# Fitting a nanobody to a NadR/Ttd14 AAA domain protein

The surface this nanobody covers is made of a helix rich in acidic side chains, a neighbouring strand, part of another helix and nearby loops. It belongs to the target, a NadR/Ttd14 AAA domain-containing protein from Bacteroidia.

Target sequence: MAEKIKHIVITGPESTGKTELARGLAEHFQTTWVPEYARSYVENLGRPYTRKDVETIARHQLLQEKEFQAKAQNGFLFFDTWLIITKIWFEVVYGECPDWVKEHISQSPIDLFLVCDTDLPWIPDSVRENGGEKRDELMEMYCREIESFGFPYAIVSGSGKARLNNALKFIHEKL

Starting nanobody: DVQLQASGGGSVQAGGSLRLSCVASQNISSFLSMGWYRQVPGSQRERVALIQREHTIYAGSVEGRFTISRDNAKNSIYLQMNNLKPEDSAVYYCRAFSNEVYWGQGTQVTVSS

Modelled complex:
């Protein structure tokens, strides 16, 4: 018998602990989580990315969703970031986003976004351009995009087990 | 054009209290978030407190001592600062976000030992 699966996206600016939270939630519910493809792709690229690379990443995210849907257990599937962030990426860097990306977001059955707060220390390095106040603005942009598509969300603060417990509370309250 | 007018800064002894006010030129329910940031010379502005919809978020260094609140009828947010420490001395800025960031003028808070 097929289970109804809740789709929960963990998102937020860089260096906010998204991956650790996504993994921890998946472990708690004894299910799986979809890793962030963009990070892996860009880190292994060996050259500056282009608009075509961002579109390749977006299309792969759709394939990942289908693959991991089949692996999901106990009624939950978690995502370490998701296509709405890729839309923002297109718009910030290129000033536009392909229509198919926007259409897919609108039609997707995401049940909840958990937006990681910017309360963790920002660690500057040569690849990271968005620190301090800029991370706060990015978090706000993400939340506004999520609201514009009508998805529910909560902001998750704290670190480690405290953050995981806060996320579990919001999942219980919102779902 | 959005205008944010911050006030209520001043000098107090450690352990004292201050209340900051920020009045917006338009209906504050139109903002996604409003909050308070502070800056000491030579440092970046740091977030002190934020209201985003029904969420309130505080910097760890002020949690339990500061309280952010909102009064939509007065188009205002407030920061109640209790048990002030010398480390809280800074210029405090009101900030709002909708499609972009808006900053108010700073108000100086000085806490002497």
């Amino acid at each position: 018998m097929a289970e109804k699966i809740k789709h929960i996206v963990i998102t937020g600016p860089e260096s906010t602990g998204k991956t650790e939270l996504a993994r921890g939630l998946a472990e708690h519910f004894q299910t799986t989580w979809v890793p962030e493809y963009a990070r892996s792709y860009v880190e292994n690229l060996g050259r500056p990315y282009t608009r075509k690379d961002v579109e390749t990443i977006a299309r792969h995210q759709l394939l990942q969703e289908k693959e991991f849907q089949a692996k999901a257990q106990n009624g939950f599937l978690f995502f370490d970031t998701w296509l709405i962030i890729t839309k923002i990426w297109f718009e910030v860097v290129y000033g536009e986003c392909p229509d198919w990306v926007k259409e897919h977001i609108s039609q997707s059955p995401i049940d909840l976004f958990l937006v990681c707060d910017t309360d963790l220390p920002w660690i500057p390095d040569s690849v990271r351009e968005n620190g301090g106040e800029k991370r706060d603005e990015l978090m706000e942009m993400y939340c506004r995009e999520i609201e514009s598509f009508g998805f529910p969300y909560a902001i998750v603060s704290g670190s480690g087990k405290a953050r995981l417990n806060n996320a579990l509370k919001f999942i219980h309250e919102k779902l | 054009d959005v205008q944010l007018q911050a006030s209520g800064g001043g000098s107090v002894q450690a352990g004292g209290s201050l209340r900051l006010s920020c009045v917006a030129s338009q209906n504050i329910s139109s903002f996604l978030s409003m909050g308070w940031y502070r800056q000491v010379p030579g440092s970046q502005r740091e977030r002190v407190a934020l209201i985003q919809r029904e969420h309130t978020i505080y910097a760890g260094s002020v949690e339990g001592r500061f309280t952010i609140s909102r009064d939509n009828a007065k188009n205002s947010i407030y920061l109640q600062m209790n048990n002030l420490k010398p480390e809280d001395s800074a210029v405090y800025y009101c900030r709002a976000f909708s499609n972009e960031v808006y900053w108010g003028q700073g108000t100086q808070v000085t806490v002497s030992s």

Every structure and effect on binding here is computed, not measured. Residues are numbered sequentially along each chain, without an antibody numbering scheme. Each round mutates the best design so far, called the template, and is judged against it.

## Round 1

The binder's Gln52, in CDR2, lies against target Cys143 and Ile155 and hydrogen-bonds to Tyr153. Could you say whether Gln52Ile is a favourable change?

Yes, it is predicted to be favourable, and it enters the template. Ile52 gives up the hydrogen bond but still meets Cys143 and Ile155, and binder Leu32 now reaches Cys143 too. A nonpolar side chain probably suits this greasy patch better than an amide does.

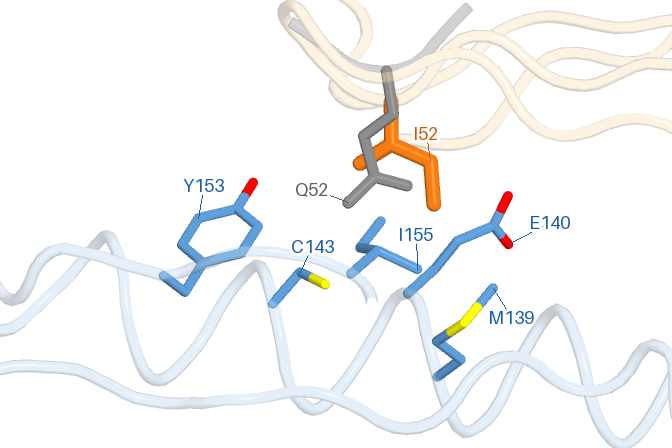
Gln52Ile, with the old side chain gray, the new one orange and target residues, including Cys143, Tyr153 and Ile155, blue. Throughout, dashed lines are the polar contacts of just the one model drawn; the text goes by what most predictions agree on, which may be fewer bonds.

## Round 2

The binder's Phe31, in CDR1, has no lasting target contact, while Ser98, in CDR3, makes a backbone hydrogen bond to target Arg144. Would Phe31Ile with Ser98Leu hurt the binder's grip?

No, predicted binding holds about steady, and the template stays. Ile31 also makes no stable contact, and Leu98 only grazes Arg144. Neither side chain seems to contribute much.

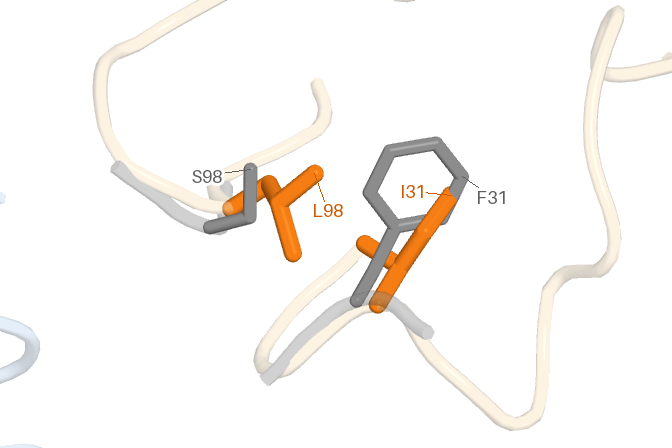
The binder mutations Ser98Leu and Phe31Ile, with no target residue near enough to draw.

## Round 3

The binder's Phe97, in CDR3, rests on target Glu137 and Glu140. Would you expect Phe97Thr to loosen the hold?

Yes, the modelled hold loosens, so Phe97 stays. Thr97 reaches only Glu140, and binder Arg95 loses its salt bridge to target Glu133. A small polar side chain probably cannot cover the carbon stems of the helix's glutamates as the ring does.

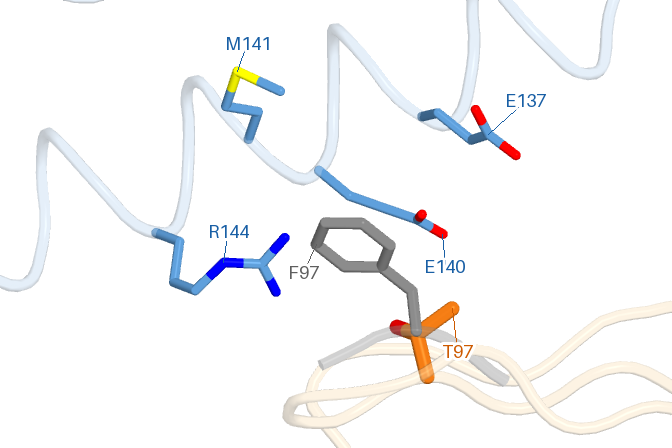
Phe97Thr beside target Glu137, Glu140, Met141 and Arg144.

## Round 4

The binder's His55, in CDR2, touches target Tyr153, Ala154 and Ile155, and its Arg95, in CDR3, forms salt bridges with target Glu133 and Glu140. Is the variant with His55Val and Arg95Val going to bind worse?

Yes, far worse by prediction, and it is dropped. The binder cannot be placed reliably, so there are no new contacts to read. Losing a positive charge between acidic residues is a plausible cause, though neither mutation is tested alone.

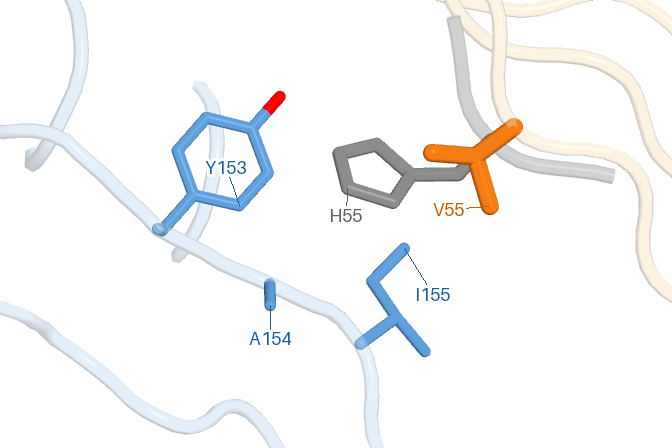
His55Val laid onto the template's pose, near target Tyr153, Ala154 and Ile155.

## Round 5

The binder's Ile57, in CDR2, leans on target Ile155, while its Arg95 pairs with target Glu133 and Glu140. Does Ile57Pro with Arg95Thr strengthen or weaken the complex?

It greatly weakens the predicted complex, and the template stands. No trustworthy arrangement emerges. Threonine cannot replace the salt bridges and proline may distort the backbone, so either could be responsible.

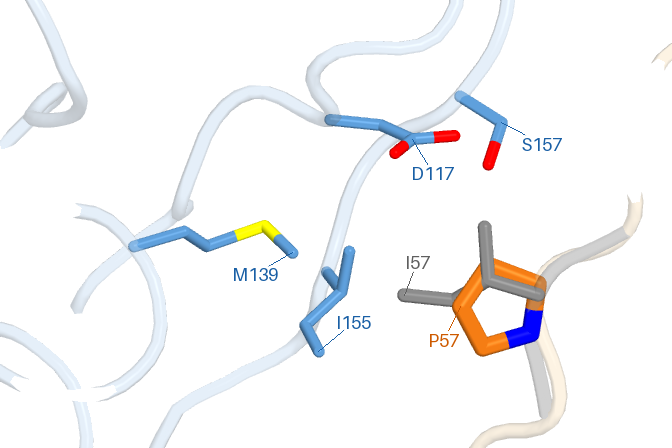
Ile57Pro laid onto the template's pose, near target Asp117, Met139 and Ile155.

## Round 6

The binder's Ile57 touches only target Ile155, and its Glu100, in CDR3, has no regular partner. Is Ile57Leu with Glu100Lys a favourable change?

Yes, the prediction is favourable, and both mutations join the template. Leu57 reaches target Asp117 as well as Ile155, and the binder's framework Arg47 gains a hydrogen bond to target Thr118. Leucine's shape may fit better, while Lys100, though without a partner, may complement the acidic surface from a distance. The credit cannot be divided.

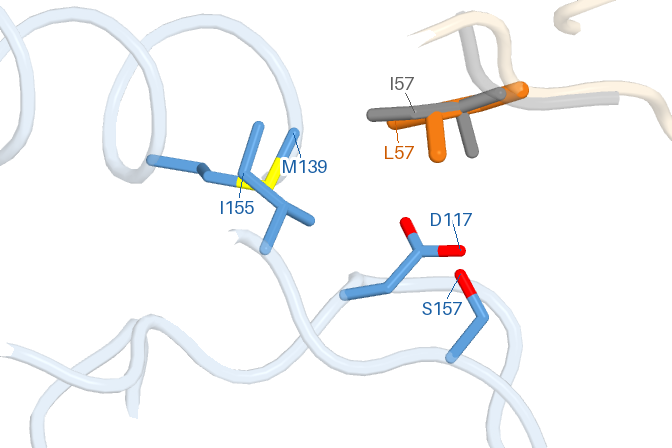
Ile57Leu among target Asp117, Met139, Ile155 and Ser157.

## Round 7

The binder's His55 now lies against target Ala154, Ile155 and Phe170, and its Leu57 against Asp117 and Ile155. Would His55Tyr with Leu57Lys hurt the grip?

Yes, binding is expected to weaken, and the pair is set aside. Tyr55 hydrogen-bonds to target Asp117, while Lys57 forms salt bridges with Asp117 and Asp136 and a hydrogen bond to Thr118. Binder Arg47 loses its own links to Asp117 and Thr118, which suggests that the newcomers compete for partners already served.

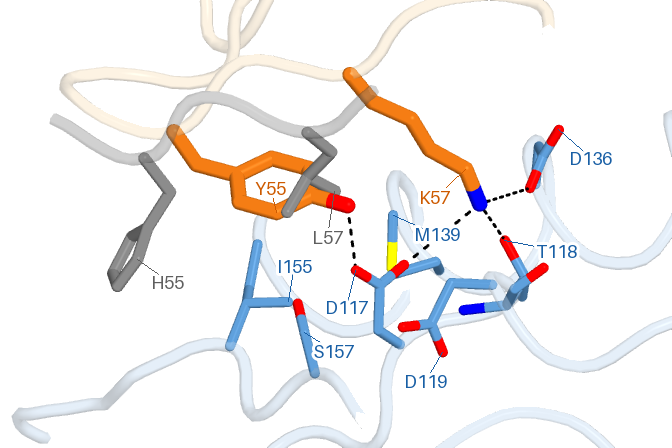
Leu57Lys and His55Tyr near target Asp117, Thr118, Asp136 and Ile155.

## Round 8

The binder's Arg95 bridges target Glu133 and Glu140, and its Phe97 covers Glu137, Glu140, Met141 and Arg144. Would you expect Arg95Asn with Phe97Leu to loosen the hold?

Yes, the computed hold loosens sharply, and neither mutation is kept. The binder's position becomes uncertain. Removing the charge and the ring together probably leaves CDR3 little purchase on the helix.

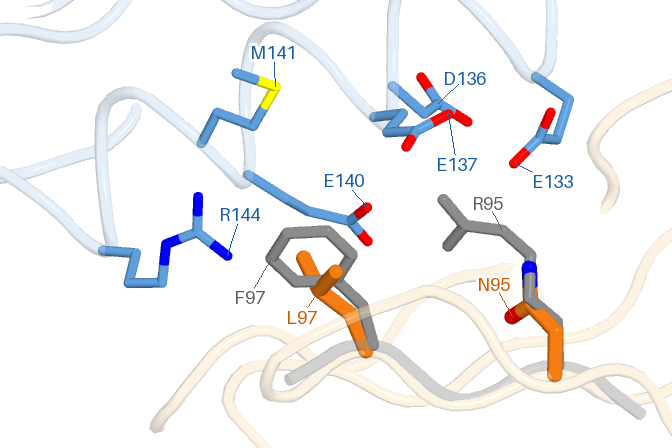
Phe97Leu and Arg95Asn laid onto the template's pose, near target Glu133, Glu137, Glu140 and Arg144.

## Round 9

The binder's Leu32, in CDR1, nestles against target Glu140, Cys143 and Arg144, on the helix that its Phe97 also covers. Is the variant with Leu32Val and Phe97Trp going to bind worse?

Yes, it is predicted to bind worse, so the template stays. Trp97 keeps the old ring's contacts and adds a hydrogen bond to target Glu137, but Val32 touches only Arg144. The shorter side chain may cost more than tryptophan adds, although the larger ring could also be at fault.

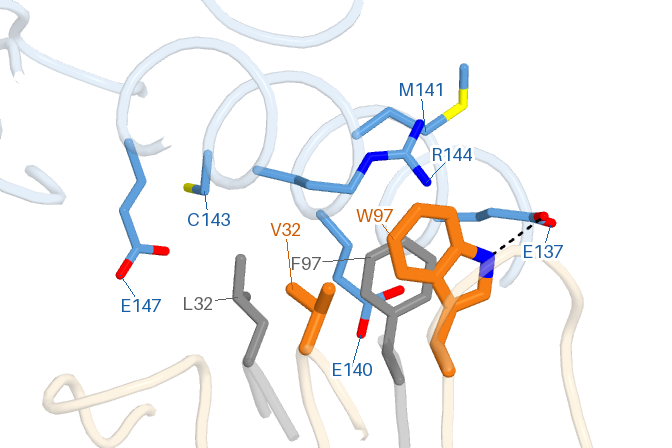
Phe97Trp and Leu32Val beside target Glu137, Glu140, Cys143 and Arg144.

## Round 10

In the binder's CDR1, Ser33 hydrogen-bonds to target Glu140, which Leu32 also touches. Does Leu32Phe with Ser33Asp strengthen or weaken the complex?

It weakens the modelled complex severely and is discarded. Phe32 keeps target Cys143 and Arg144 but leaves Glu140, and Asp33 sets a negative charge beside that glutamate. Repulsion in place of a hydrogen bond is a likely reason, with phenylalanine's bulk possibly contributing.

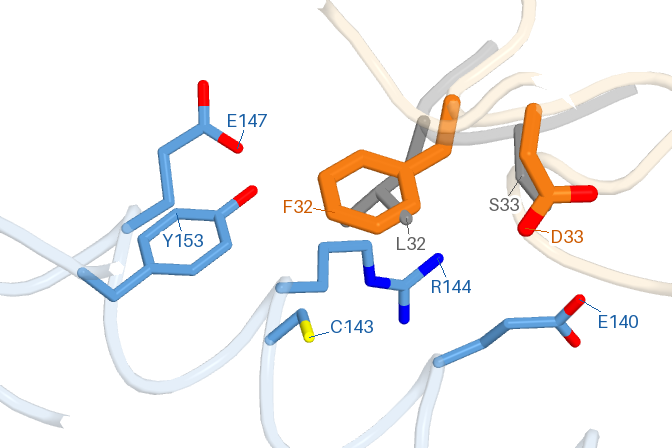
Leu32Phe and Ser33Asp near target Glu140, Cys143 and Arg144.

## Round 11

The binder's Leu57 sits on target Asp117 and Ile155, and its Arg95 pairs with Glu133 and Glu140. Could you say whether Leu57Pro with Arg95Tyr is favourable?

No, it is predicted to be highly unfavourable, and the template is unchanged. No dependable binding geometry is found. An uncharged ring presumably cannot stand in for arginine, but the accompanying proline clouds the cause.

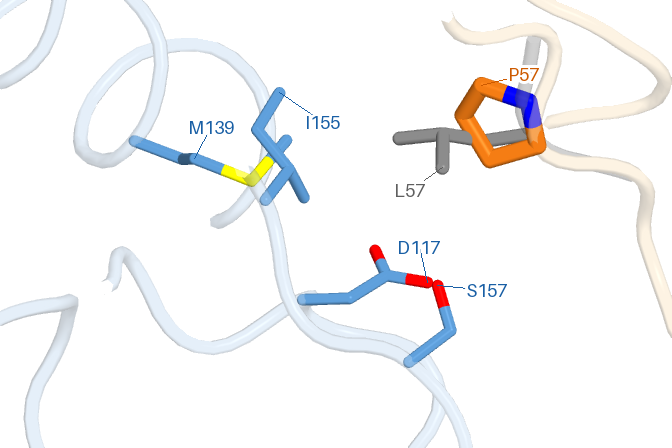
Leu57Pro laid onto the template's pose, near target Asp117, Met139 and Ile155.

## Round 12

The binder's Ile52 now touches only target Ile155, while its His55 meets Ala154, Ile155 and Phe170. Would Ile52Val with His55Tyr hurt the grip?

No, the predicted grip improves, and both mutations enter the template. Val52 and Tyr55 keep those contacts, Tyr55 adds a hydrogen bond to the backbone of target Tyr153, and binder Leu57 reaches target Met139. In round 7 the same tyrosine bonds to Asp117 instead, so its value may depend on its neighbours. The smaller valine perhaps lets CDR2 settle closer.

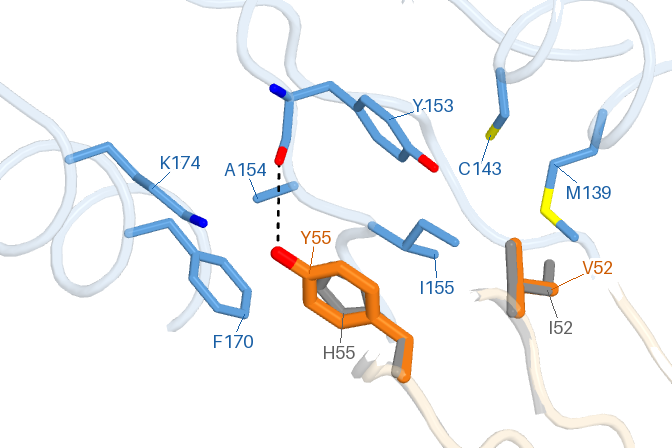
His55Tyr and Ile52Val beside target Tyr153, Ala154, Ile155 and Phe170.

## Round 13

The binder's Tyr55 lies along the target's strand and against its Phe170, while binder Asn99, in CDR3, makes a backbone hydrogen bond to target Arg144. Would you expect Tyr55Glu with Asn99Gln to loosen the hold?

Yes, the computed hold is far looser, and the variant is dropped. The binder docks differently, with Glu55 at target Thr50 and Arg51 and Gln99 lacking a stable partner. A carboxylate probably suits the largely nonpolar original patch poorly, though its effect is not isolated.

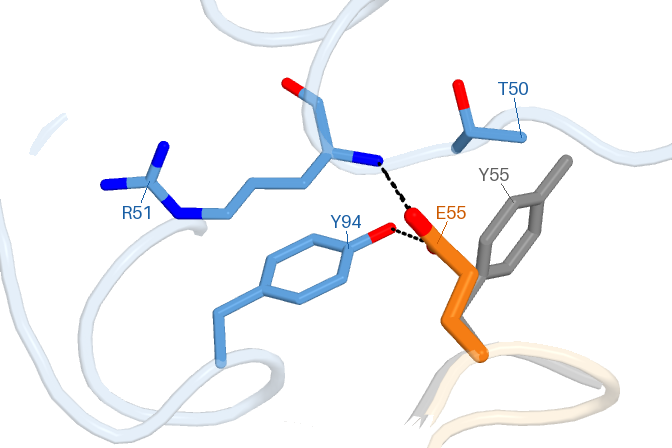
Tyr55Glu near target Thr50, Arg51 and Tyr94, with the template laid onto the variant's pose.

## Round 14

The binder's Leu32 and Phe97 both press against target Glu140 and Arg144. Is the variant with Leu32Thr and Phe97Lys going to bind worse?

Yes, much worse in the prediction, and the template stands. Both new side chains lie against Glu140 alone, and Lys97 brings its positive charge close to Arg144. Lost nonpolar contact and repulsion probably combine: even an acidic helix does not welcome a cation everywhere.

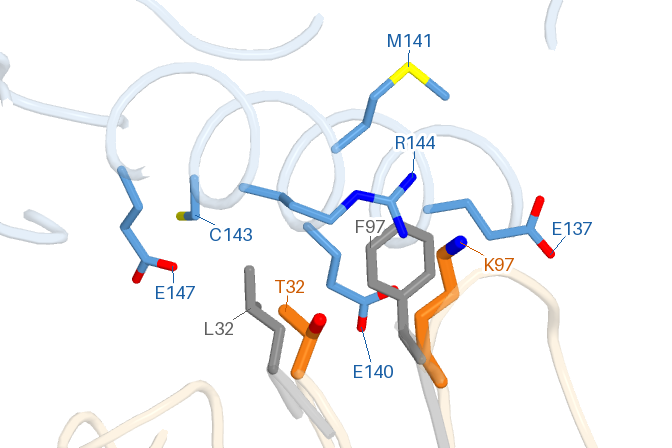
Phe97Lys and Leu32Thr near target Glu140, Met141, Cys143 and Arg144.

## Round 15

The binder's Ser33 touches target Glu140 and hydrogen-bonds to it. Does Ser33Val strengthen or weaken the complex?

It greatly weakens the predicted complex, so serine stays. Val33 still touches Glu140 but makes no hydrogen bond, and binder Leu32 loses contact with that residue. This lone mutation shows that the position matters, probably because a covered carboxylate needs a small hydrogen-bond donor beside it.

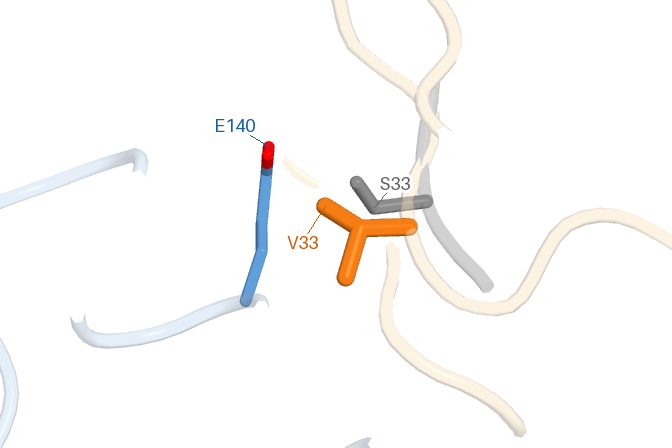
Ser33Val next to target Glu140.

## Round 16

The binder's Leu57 fits among target Asp117, Met139 and Ile155. Is Leu57Tyr a favourable change?

No, it is computed to be unfavourable, and leucine stays. Tyr57 retains only Ile155, and binder Tyr55 loses its hydrogen bond to target Tyr153. The ring seems too bulky for this space and may shift the rest of CDR2.

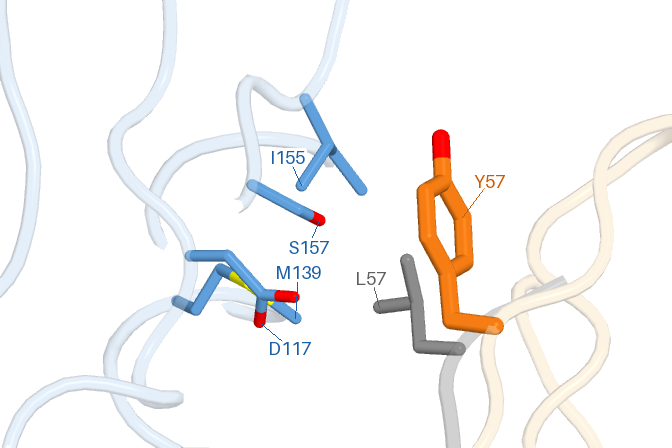
Leu57Tyr among target Asp117, Met139, Ile155 and Ser157.

## Round 17

The binder's Leu57 has those same neighbours, and its Ser98 makes a backbone hydrogen bond to target Arg144. Would Leu57Lys with Ser98Lys hurt the grip?

Yes, predicted binding weakens, and neither mutation is kept. Lys98 only brushes Arg144. Lys57 trades leucine's packing for salt bridges with target Asp117 and Asp136, while binder Arg47 again loses its links to Asp117 and Thr118. The echo of round 7 suggests that new salt bridges help little when they displace existing ones.

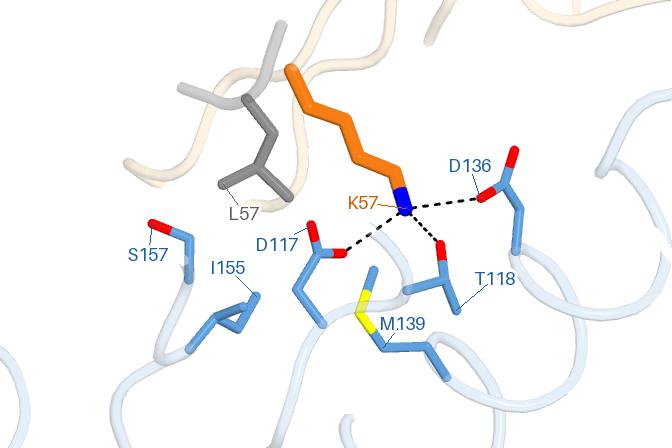
Leu57Lys near target Asp117, Thr118, Asp136 and Met139.

## Round 18

The binder's Phe97 covers target Glu137, Glu140, Met141 and Arg144, and its Val101, also in CDR3, touches Glu137. Would you expect Phe97Arg with Val101Ile to loosen the hold?

Yes, the modelled hold loosens greatly, and the template stays. Ile101 still meets Glu137, but Arg97 rests only on Glu140, close to the like charge of Arg144. As in round 14, replacing the ring with a cation is a likely cause.

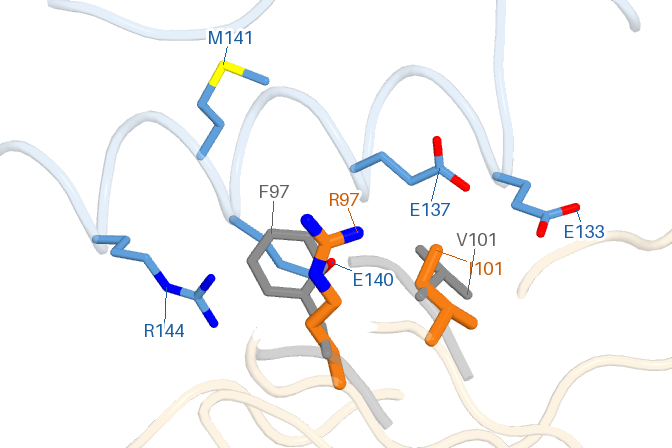
Phe97Arg and Val101Ile beside target Glu137, Glu140, Met141 and Arg144.

## What the target wants

The best design comes from round 12. It carries Gln52Val, His55Tyr, Ile57Leu and Glu100Lys, has a confidently modelled interface, and is predicted to bind far better than the start.

Final nanobody: DVQLQASGGGSVQAGGSLRLSCVASQNISSFLSMGWYRQVPGSQRERVALIVREYTLYAGSVEGRFTISRDNAKNSIYLQMNNLKPEDSAVYYCRAFSNKVYWGQGTQVTVSS

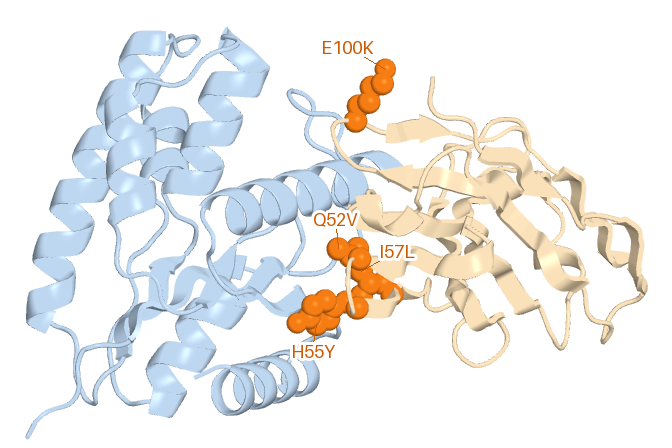
The final complex, with the target pale blue, the binder pale orange and side chains that differ from the start as orange spheres.

Along the target's acidic helix, the predictions favour a small hydrogen-bond donor at binder position 33 and arginine at 95, both serving target Glu140, with leucine at 32 and phenylalanine at 97 as nonpolar cover. Every variant lacking Arg95 fares far worse, although each carries another mutation too.

Around target Ile155, they favour a compact nonpolar side chain at binder position 52, tyrosine at 55 alongside Val52, and leucine at 57. The binder's Arg47, Arg53 and Glu54, never mutated here, supply salt bridges to target Asp117, Glu147 and Lys174 respectively.

The predictions argue against an acid or valine at 33, a shorter side chain at 32, a small or positive one at 97, an acid at 55, and proline, lysine or tyrosine at 57. Of these warnings, only those against Ser33Val, Phe97Thr and Leu57Tyr rest on single mutations.